# Minibinder mutations against leucine-responsive regulatory protein

The target is leucine-responsive regulatory protein from Pseudomonadota.

Target sequence: MLSNQDKKILSQLQDNGRMTIVELAKATDMSESTCLRRTKSLEDSGVIKSYGAMLDAEEAGFGVTAFVQVSIDQKSEAAFDLFKSAVKDHPLILECYSLSGPYDHLMKVVARTNKELSHFVLKTLRSFPEVREAQTLFVLDEVKHTTALPINLPQPVKKG

Starting binder: DDDDKKNLVINVYFEPDKDGDGDTDYTRMELRDKDGDVIYEMVFDDPDNWEDAFDIFLDALPDR

A model of the two together, with the target as the first chain:
Amino acid sequence: MLSNQDKKILSQLQDNGRMTIVELAKATDMSESTCLRRTKSLEDSGVIKSYGAMLDAEEAGFGVTAFVQVSIDQKSEAAFDLFKSAVKDHPLILECYSLSGPYDHLMKVVARTNKELSHFVLKTLRSFPEVREAQTLFVLDEVKHTTALPINLPQPVKKG
Amino acid sequence: DDDDKKNLVINVYFEPDKDGDGDTDYTRMELRDKDGDVIYEMVFDDPDNWEDAFDIFLDALPDR
């Protein structure tokens, strides 16, 4: 369970991960020593997983984003392990999830051009183990994108 | 109009060689609208011939 003090720290860092301890302590109304200790504890425990810059994909030269759903013909543990390895090594695949439903996996893929995406779907996925079908859904507009978890949402007051 | 701006969905099916020749894998590619209706379909029996087919699909669609 996150304490109220921990939630204050995390809320600030989710908005600005480059805050110094001095800035963070001021924003959370803590002493610098308390703020440092709690922030380090959140890092050591893994609640803070990592720090990173979020880039605008188009400004970074990646004008194409697509979601690709794939089906794997043979669903043995060995085939899945090979698929996971191929996914983890590919720089154009930003996210990959195993899903319930008719497709086995959903990937978020970026590309610099439509041609680069077509090569990914038609050449790269063909080389992945046991992939038999791919459905490509192009992102037309990024309506919302955030990594910030809503840790301050009110708890439900009513039992089901 | 709204139909000319629909989301495009590209399905690719990597079909195994049915005859066991080792040289005749098939790739079937469908371009569908958001309602699931197939707008175009292409079948390739030589994987080297479909390298740019995705781009050809995108270029061949009405640009609205």

All structures and binding outcomes here are computed, and none has been tested experimentally.

## N to Y at position 7, I to H at 10, F to E at 14

The binder's loop residue N7 has no steady contact. On its first strand, I10 pairs backbones with target T136 and touches F138, while F14 pairs with target R132 and packs against L125, R126 and V131. With these mutations, predicted binding gets worse. No reliable pose emerges, plausibly because polar groups replace two hydrophobic contacts.

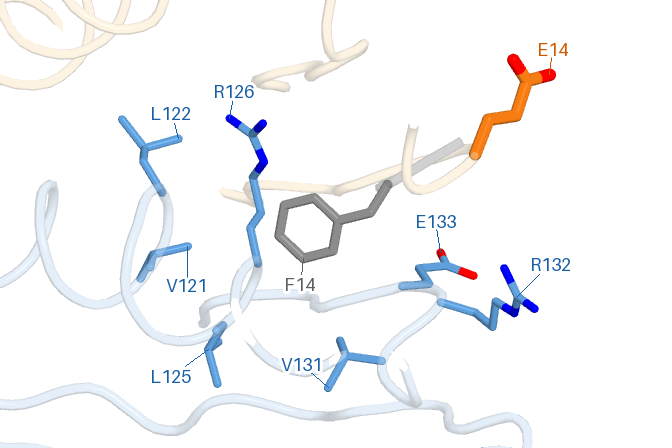
F to E at position 14 near target L125, R126 and V131, with the old side chain gray, the new orange and target residues blue. Each close-up shows one of several predicted models, with close polar atoms joined by dashes; only those that persist from model to model count as bonds in the text.

## N to S at position 11, F to L at 14, P to S at 47

The binder's first-strand N11 hydrogen-bonds to target Q135, F14 lies against target L125 and V131, and loop residue P47 grazes target R126. Predicted affinity falls below the running best. The placement is uncertain; leucine may cover the ring's site poorly.

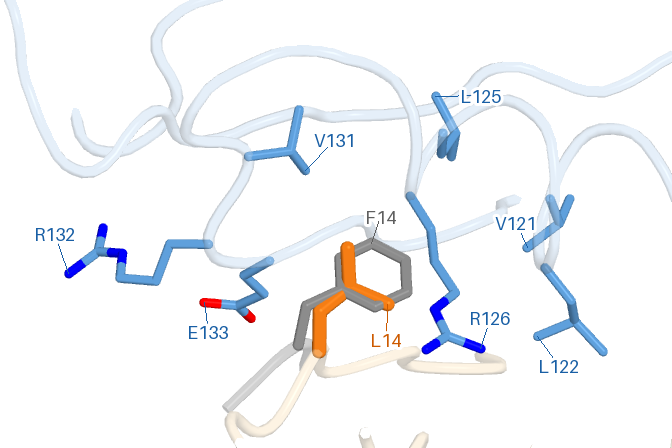
F to L at position 14 beside target L125, R126 and V131.

## V to L at position 12, F to L at 14, E to D at 15, P to S at 47

First-strand V12 pairs with target A134 and touches V121 and L122, near the binder's F14. Binder E15 and P47 only brush target R132 and R126, respectively. After these mutations, the binder is predicted to bind more loosely. No dependable pose is found, and the mutations at 14 and 47, shared with the previous candidate, are suspects.

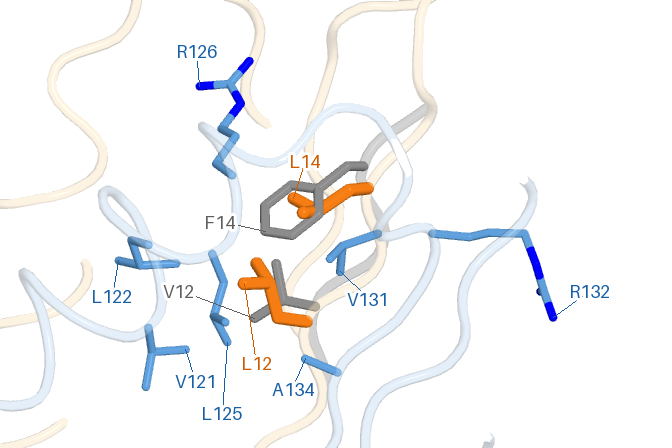
Leucines at binder positions 12 and 14 near target V121, L122 and L125.

## V to L at position 9, Y to F at 13, E to I at 15

Along the first strand, V9 touches target Q135 and L137, Y13 touches target E133, and E15 skims target R132. Binding is expected to stay level with the running best, which is kept. Binder L9 still reaches target L137 and binder F13 still meets target E133, suggesting the tyrosine hydroxyl is dispensable.

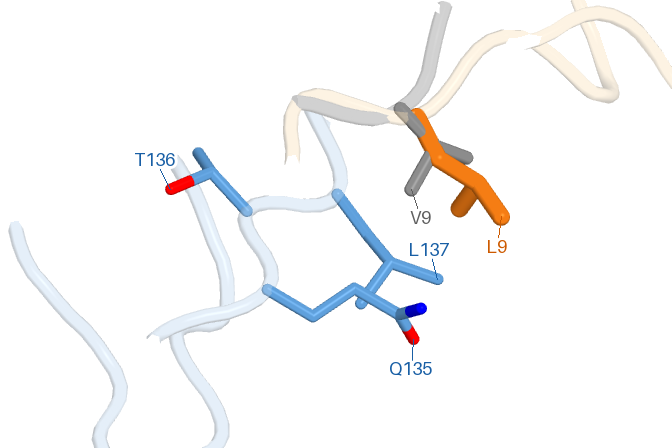
V to L at position 9 beside target Q135 and L137.

## N to E at position 7, F to M at 14, P to A at 16

Binder N7 has no steady partner, F14 sits against target L125 and V131, and first-strand P16 grazes target R132. This candidate is predicted to be less able to bind. Its pose is unresolved; flexible methionine may be a poor substitute for a flat ring.

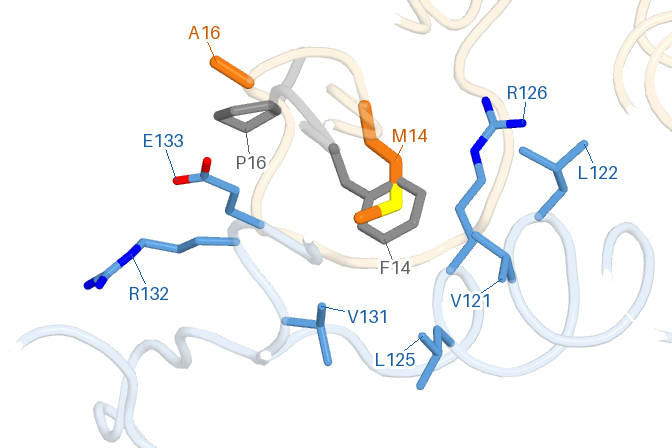
M14 and A16 of the binder near target L125, V131 and R132.

## L to W at position 8, V to K at 12, Y to R at 13

Binder loop residue L8 makes no lasting contact, V12 touches target V121 and L122, and Y13 touches target E133. The binder's modelled hold is weaker. No trustworthy pose appears, perhaps because lysine brings a charge to a hydrophobic patch.

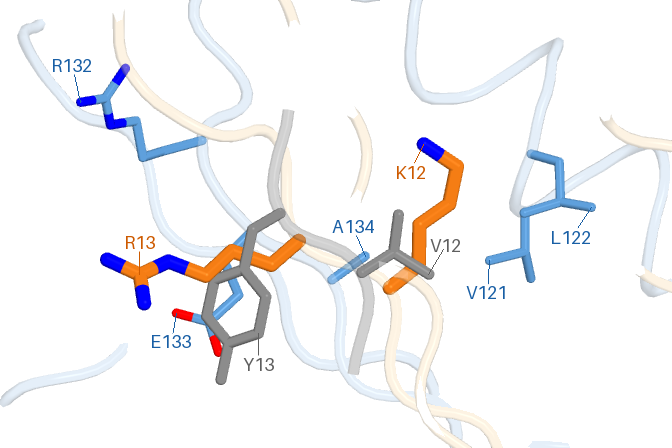
K12 and R13 of the binder near target V121, L122 and E133.

## N to G at position 7, V to F at 12, F to M at 54, L to Y at 58

Binder N7 has no steady contact, and V12 meets target V121 and L122. On the binder's helix, F54 touches target S118, V121, L122 and F138, and L58 touches target N114 and F138. Predicted binding stays about where it was, and the running best stands.

Binder F12 keeps valine's contacts, while M54 retains only target S118 and Y58 only target N114. The larger residue at 12 may offset the helix's lost packing.

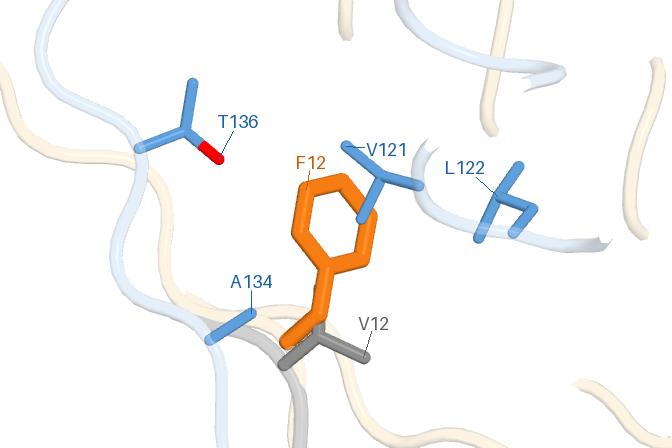
V to F at position 12 beside target V121 and L122.

## I to N at position 10, V to E at 12, D to Q at 55

Binder I10 and V12 rest on the target's F138, V121 and L122, and helix residue D55 touches target K115. Predicted affinity drops relative to the running best. There is no convincing pose, consistent with the cost of burying polar groups against hydrophobic residues.

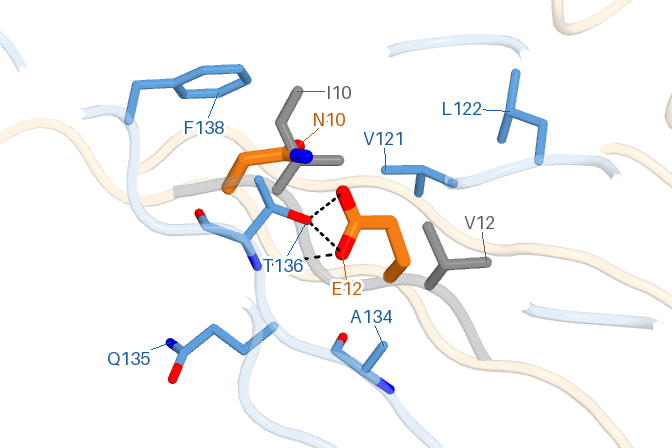
N10 and E12 of the binder near target V121, L122 and F138.

## F to M at position 14, F to L at 54, D to K at 55

Binder F14 and F54 pack against target L125 and L122, among others, and D55 meets target K115. This candidate is expected to bind less tightly. Its placement is unclear; both rings are gone, and the new lysine could repel target K115.

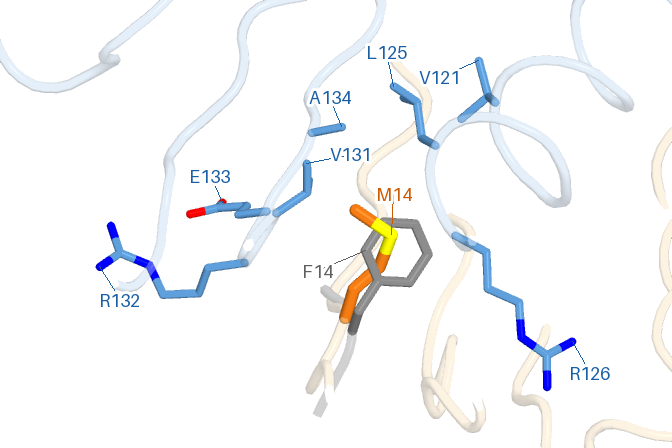
F to M at position 14 beside target L125, R126 and V131.

## N to Q at position 7, E to Y at 15, T to I at 27, F to L at 54

Binder N7 lacks a steady contact, E15 brushes target R132, and second-strand T27 brushes target R126. Binder F54 spans target S118, V121, L122 and F138. Binding is expected to decrease from the running best. No firm pose results. Position 54 is the likeliest cause: the ring's packing may be lost here too, without the larger residue at 12 that accompanied methionine.

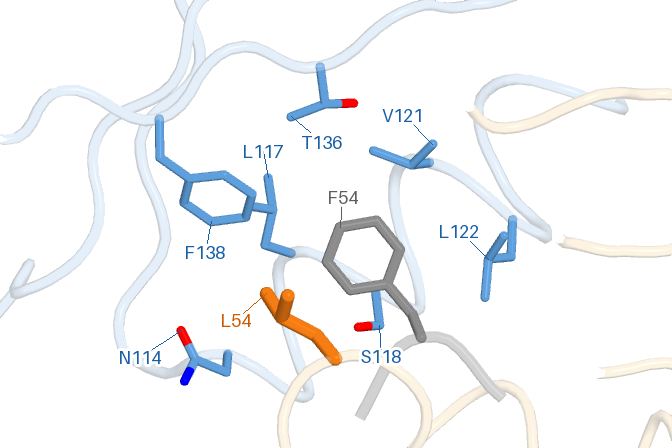
F to L at position 54 near target S118, V121, L122 and F138.

## Y to N at position 13, F to Q at 14, E to L at 15, D to S at 55

Binder Y13 touches target E133, F14 covers target L125 and V131, E15 skims target R132, and D55 meets target K115. These mutations are predicted to leave the binder less able to bind. The pose is again uncertain, possibly because polar amides replace neighboring aromatic rings.

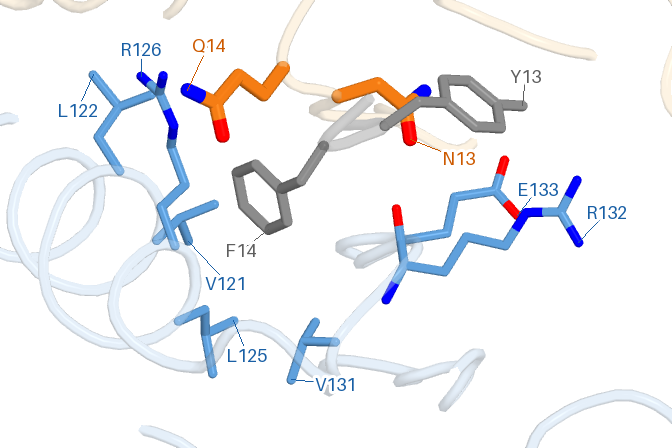
N13 and Q14 of the binder near target L125, V131 and E133.

## D to E at position 3, I to V at 10, F to Y at 54

Binder loop residue D3 has no steady contact, I10 touches target T136 and F138, and F54 touches target S118, V121, L122 and F138. The predicted hold is much stronger, and this candidate becomes the running best.

Binder V10 keeps isoleucine's contacts, and E3 makes none. Y54 lies against target S118, H119 and L122, while the binder's F57 newly reaches target L117, S118 and V121. The hydroxyl may draw the ring toward polar surroundings and make room for F57, though no mutation is isolated. The salt bridge from binder D52 to target K115 disappears.

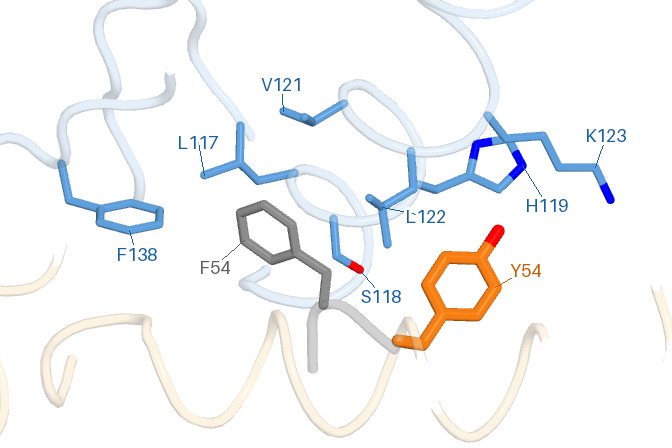
F to Y at position 54 beside target S118, H119 and L122.

## W to D at position 50, E to Y at 51, L to R at 58

In the new running best, loop residue W50 touches target L122 and R126. On the helix, E51 has no steady contact and L58 touches target N114. Predicted binding gets better, and all three mutations carry forward.

Binder D50 and Y51 make no steady contact, but R58 lies along target N114 and K115 and hydrogen-bonds to target S118. Binder D46 gains a salt bridge to target K123, and binder M29 meets target L122. Arginine's long, polar side chain may suit this polar patch better than leucine.

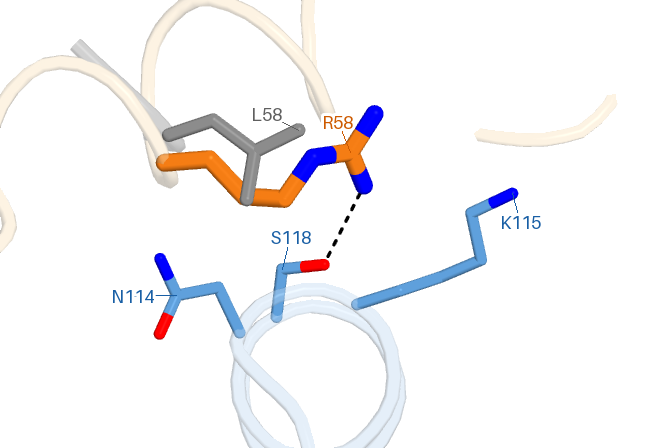
L to R at position 58 beside target N114, K115 and S118.

## E to I at position 15, T to L at 24, D to E at 25, L to A at 61

Binder E15 now forms a salt bridge with target R132. Loop residue T24 grazes target R126, to which second-strand D25 makes a backbone hydrogen bond. Loop residue L61 touches target N114 and F138. Predicted affinity improves, making this the running best.

Binder L24 packs against target R126, perhaps along its hydrocarbon stem, and binder A61 keeps leucine's partners. I15 and E25 have no steady contact, and R58 loses its hydrogen bond to target S118. The contacts do not clearly explain the gain.

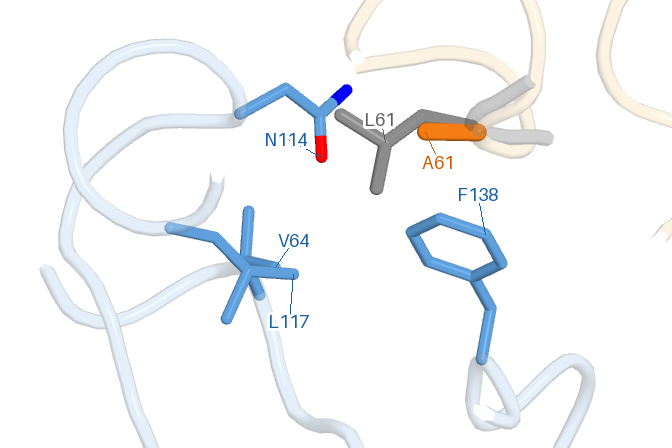
L to A at position 61 near target N114 and F138.

## V to T at position 9, T to S at 27, E to Q at 30

Binder V9 touches target Q135 and L137. On the second strand, T27 brushes target R126 and E30 has no steady partner. This candidate is predicted to bind about as before and is not adopted. Binder T9, similar in shape to valine, keeps target L137, although binder N11 loses its hydrogen bond to target Q135.

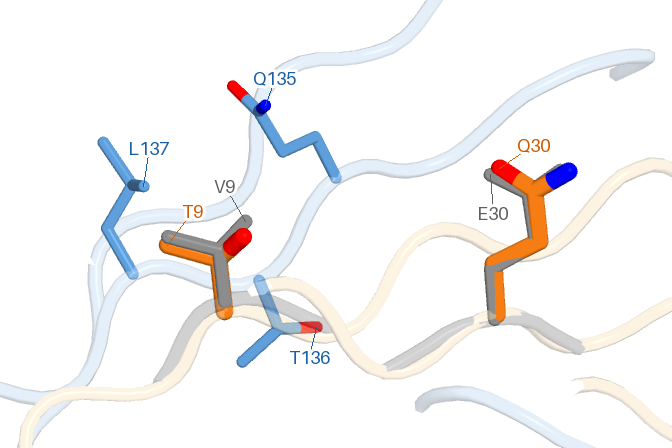
T9 and Q30 of the binder, with target Q135, T136 and L137.

## F to L at position 14, F to L at 57, A to L at 60

Binder F14 covers target L125, R126, V131 and R132. On the helix, F57 nestles among target L117, S118, V121, L122, T136 and F138, while A60 grazes target F138. Binding is expected to fall far below the running best. No credible pose remains, probably because two widely packed rings shrink at once.

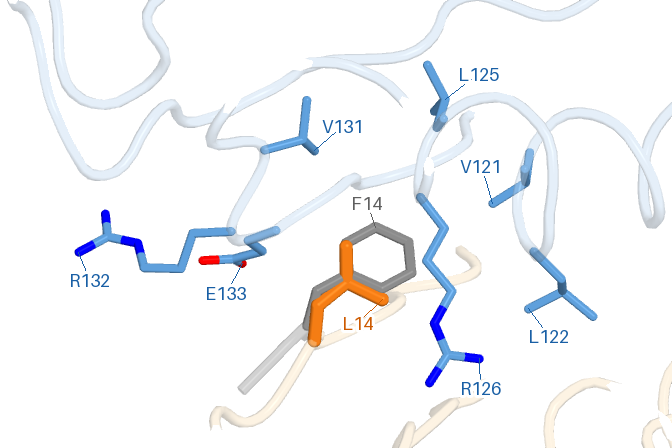
F to L at position 14 near target L125, V131 and R132.

## V to L at position 10, F to L at 14, L to R at 24, R to Q at 64

Binder V10 meets target T136 and F138, F14 reaches target L125, and L24 touches target R126. The binder's terminal R64 forms a salt bridge with target E58. This candidate is predicted to be far less able to bind.

Binder L10 keeps valine's contacts and R24 hydrogen-bonds to the backbone of target V131, but Q64 trades the salt bridge for contact with target N114. Binder L14 keeps its backbone pairing yet loses target L125, suggesting that leucine underfills the site.

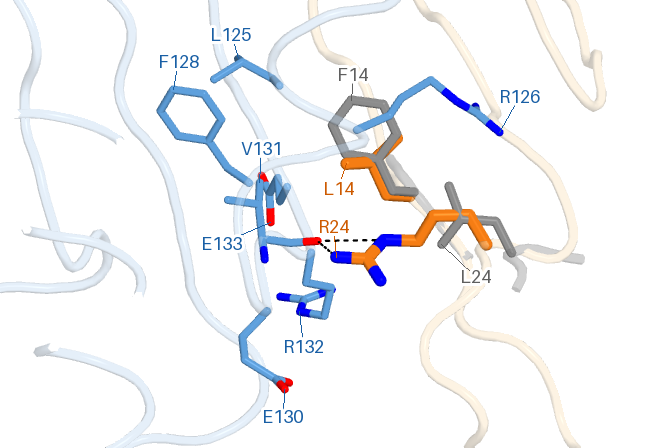
L14 and R24 of the binder near target L125, R126 and V131.

## D to S at position 1, D to L at 2, K to R at 5

None of these residues in the binder's N-terminal loop holds a steady contact. The modelled hold is essentially unchanged, and the running best stays. Binder R5 reaches target L140, but this peripheral contact seems to add little.

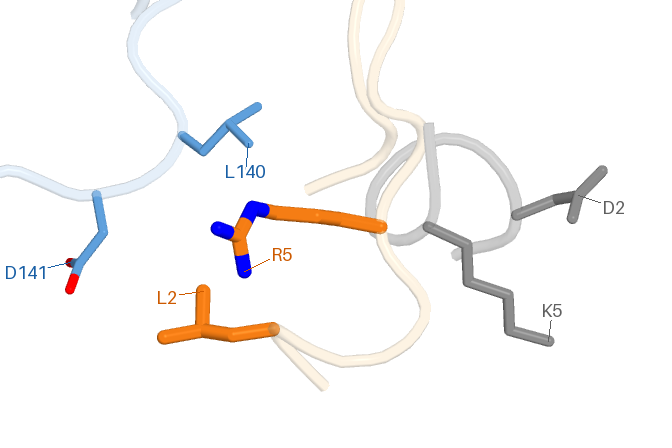
L2 and R5 of the binder, with target L140 and D141.

## The final design

The best design is the candidate that introduces I15, L24, E25 and A61, also carrying E3, V10, D50, Y51, Y54 and R58. Its interface is confidently modelled, and its predicted binding is far better than the start's.

Final binder: DDEDKKNLVVNVYFIPDKDGDGDLEYTRMELRDKDGDVIYEMVFDDPDNDYDAYDIFRDAAPDR

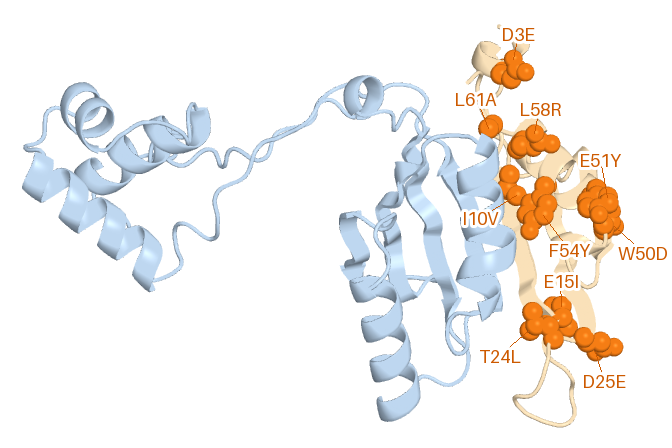
The final complex, with the target pale blue, the binder pale orange and side chains that differ from the start as orange spheres.

## What this target wants

The predictions favor a binder strand whose positions 10, 12 and 14 pair backbones with target T136, A134 and R132 and carry hydrophobic side chains. Valine or isoleucine suits 10, valine or phenylalanine suits 12, and 14 prefers phenylalanine. Every candidate that replaces F14 is predicted to fare worse, though each also carries other mutations.

On the binder's helix, the predictions favor Y54 by target S118, H119 and L122, F57 in the hydrophobic patch around target L117, V121 and F138, and R58 along target N114 and K115. At the edges, binder D46 and D48 complement target K123, binder R64 pairs with target E58, and binder L24 rests on target R126.

Binder positions 9 and 15 and the N-terminus look tolerant. The modelled outcomes argue against polar or charged side chains at 10, 12 and 14, and against leucine in place of the rings at 14, 54 and 57.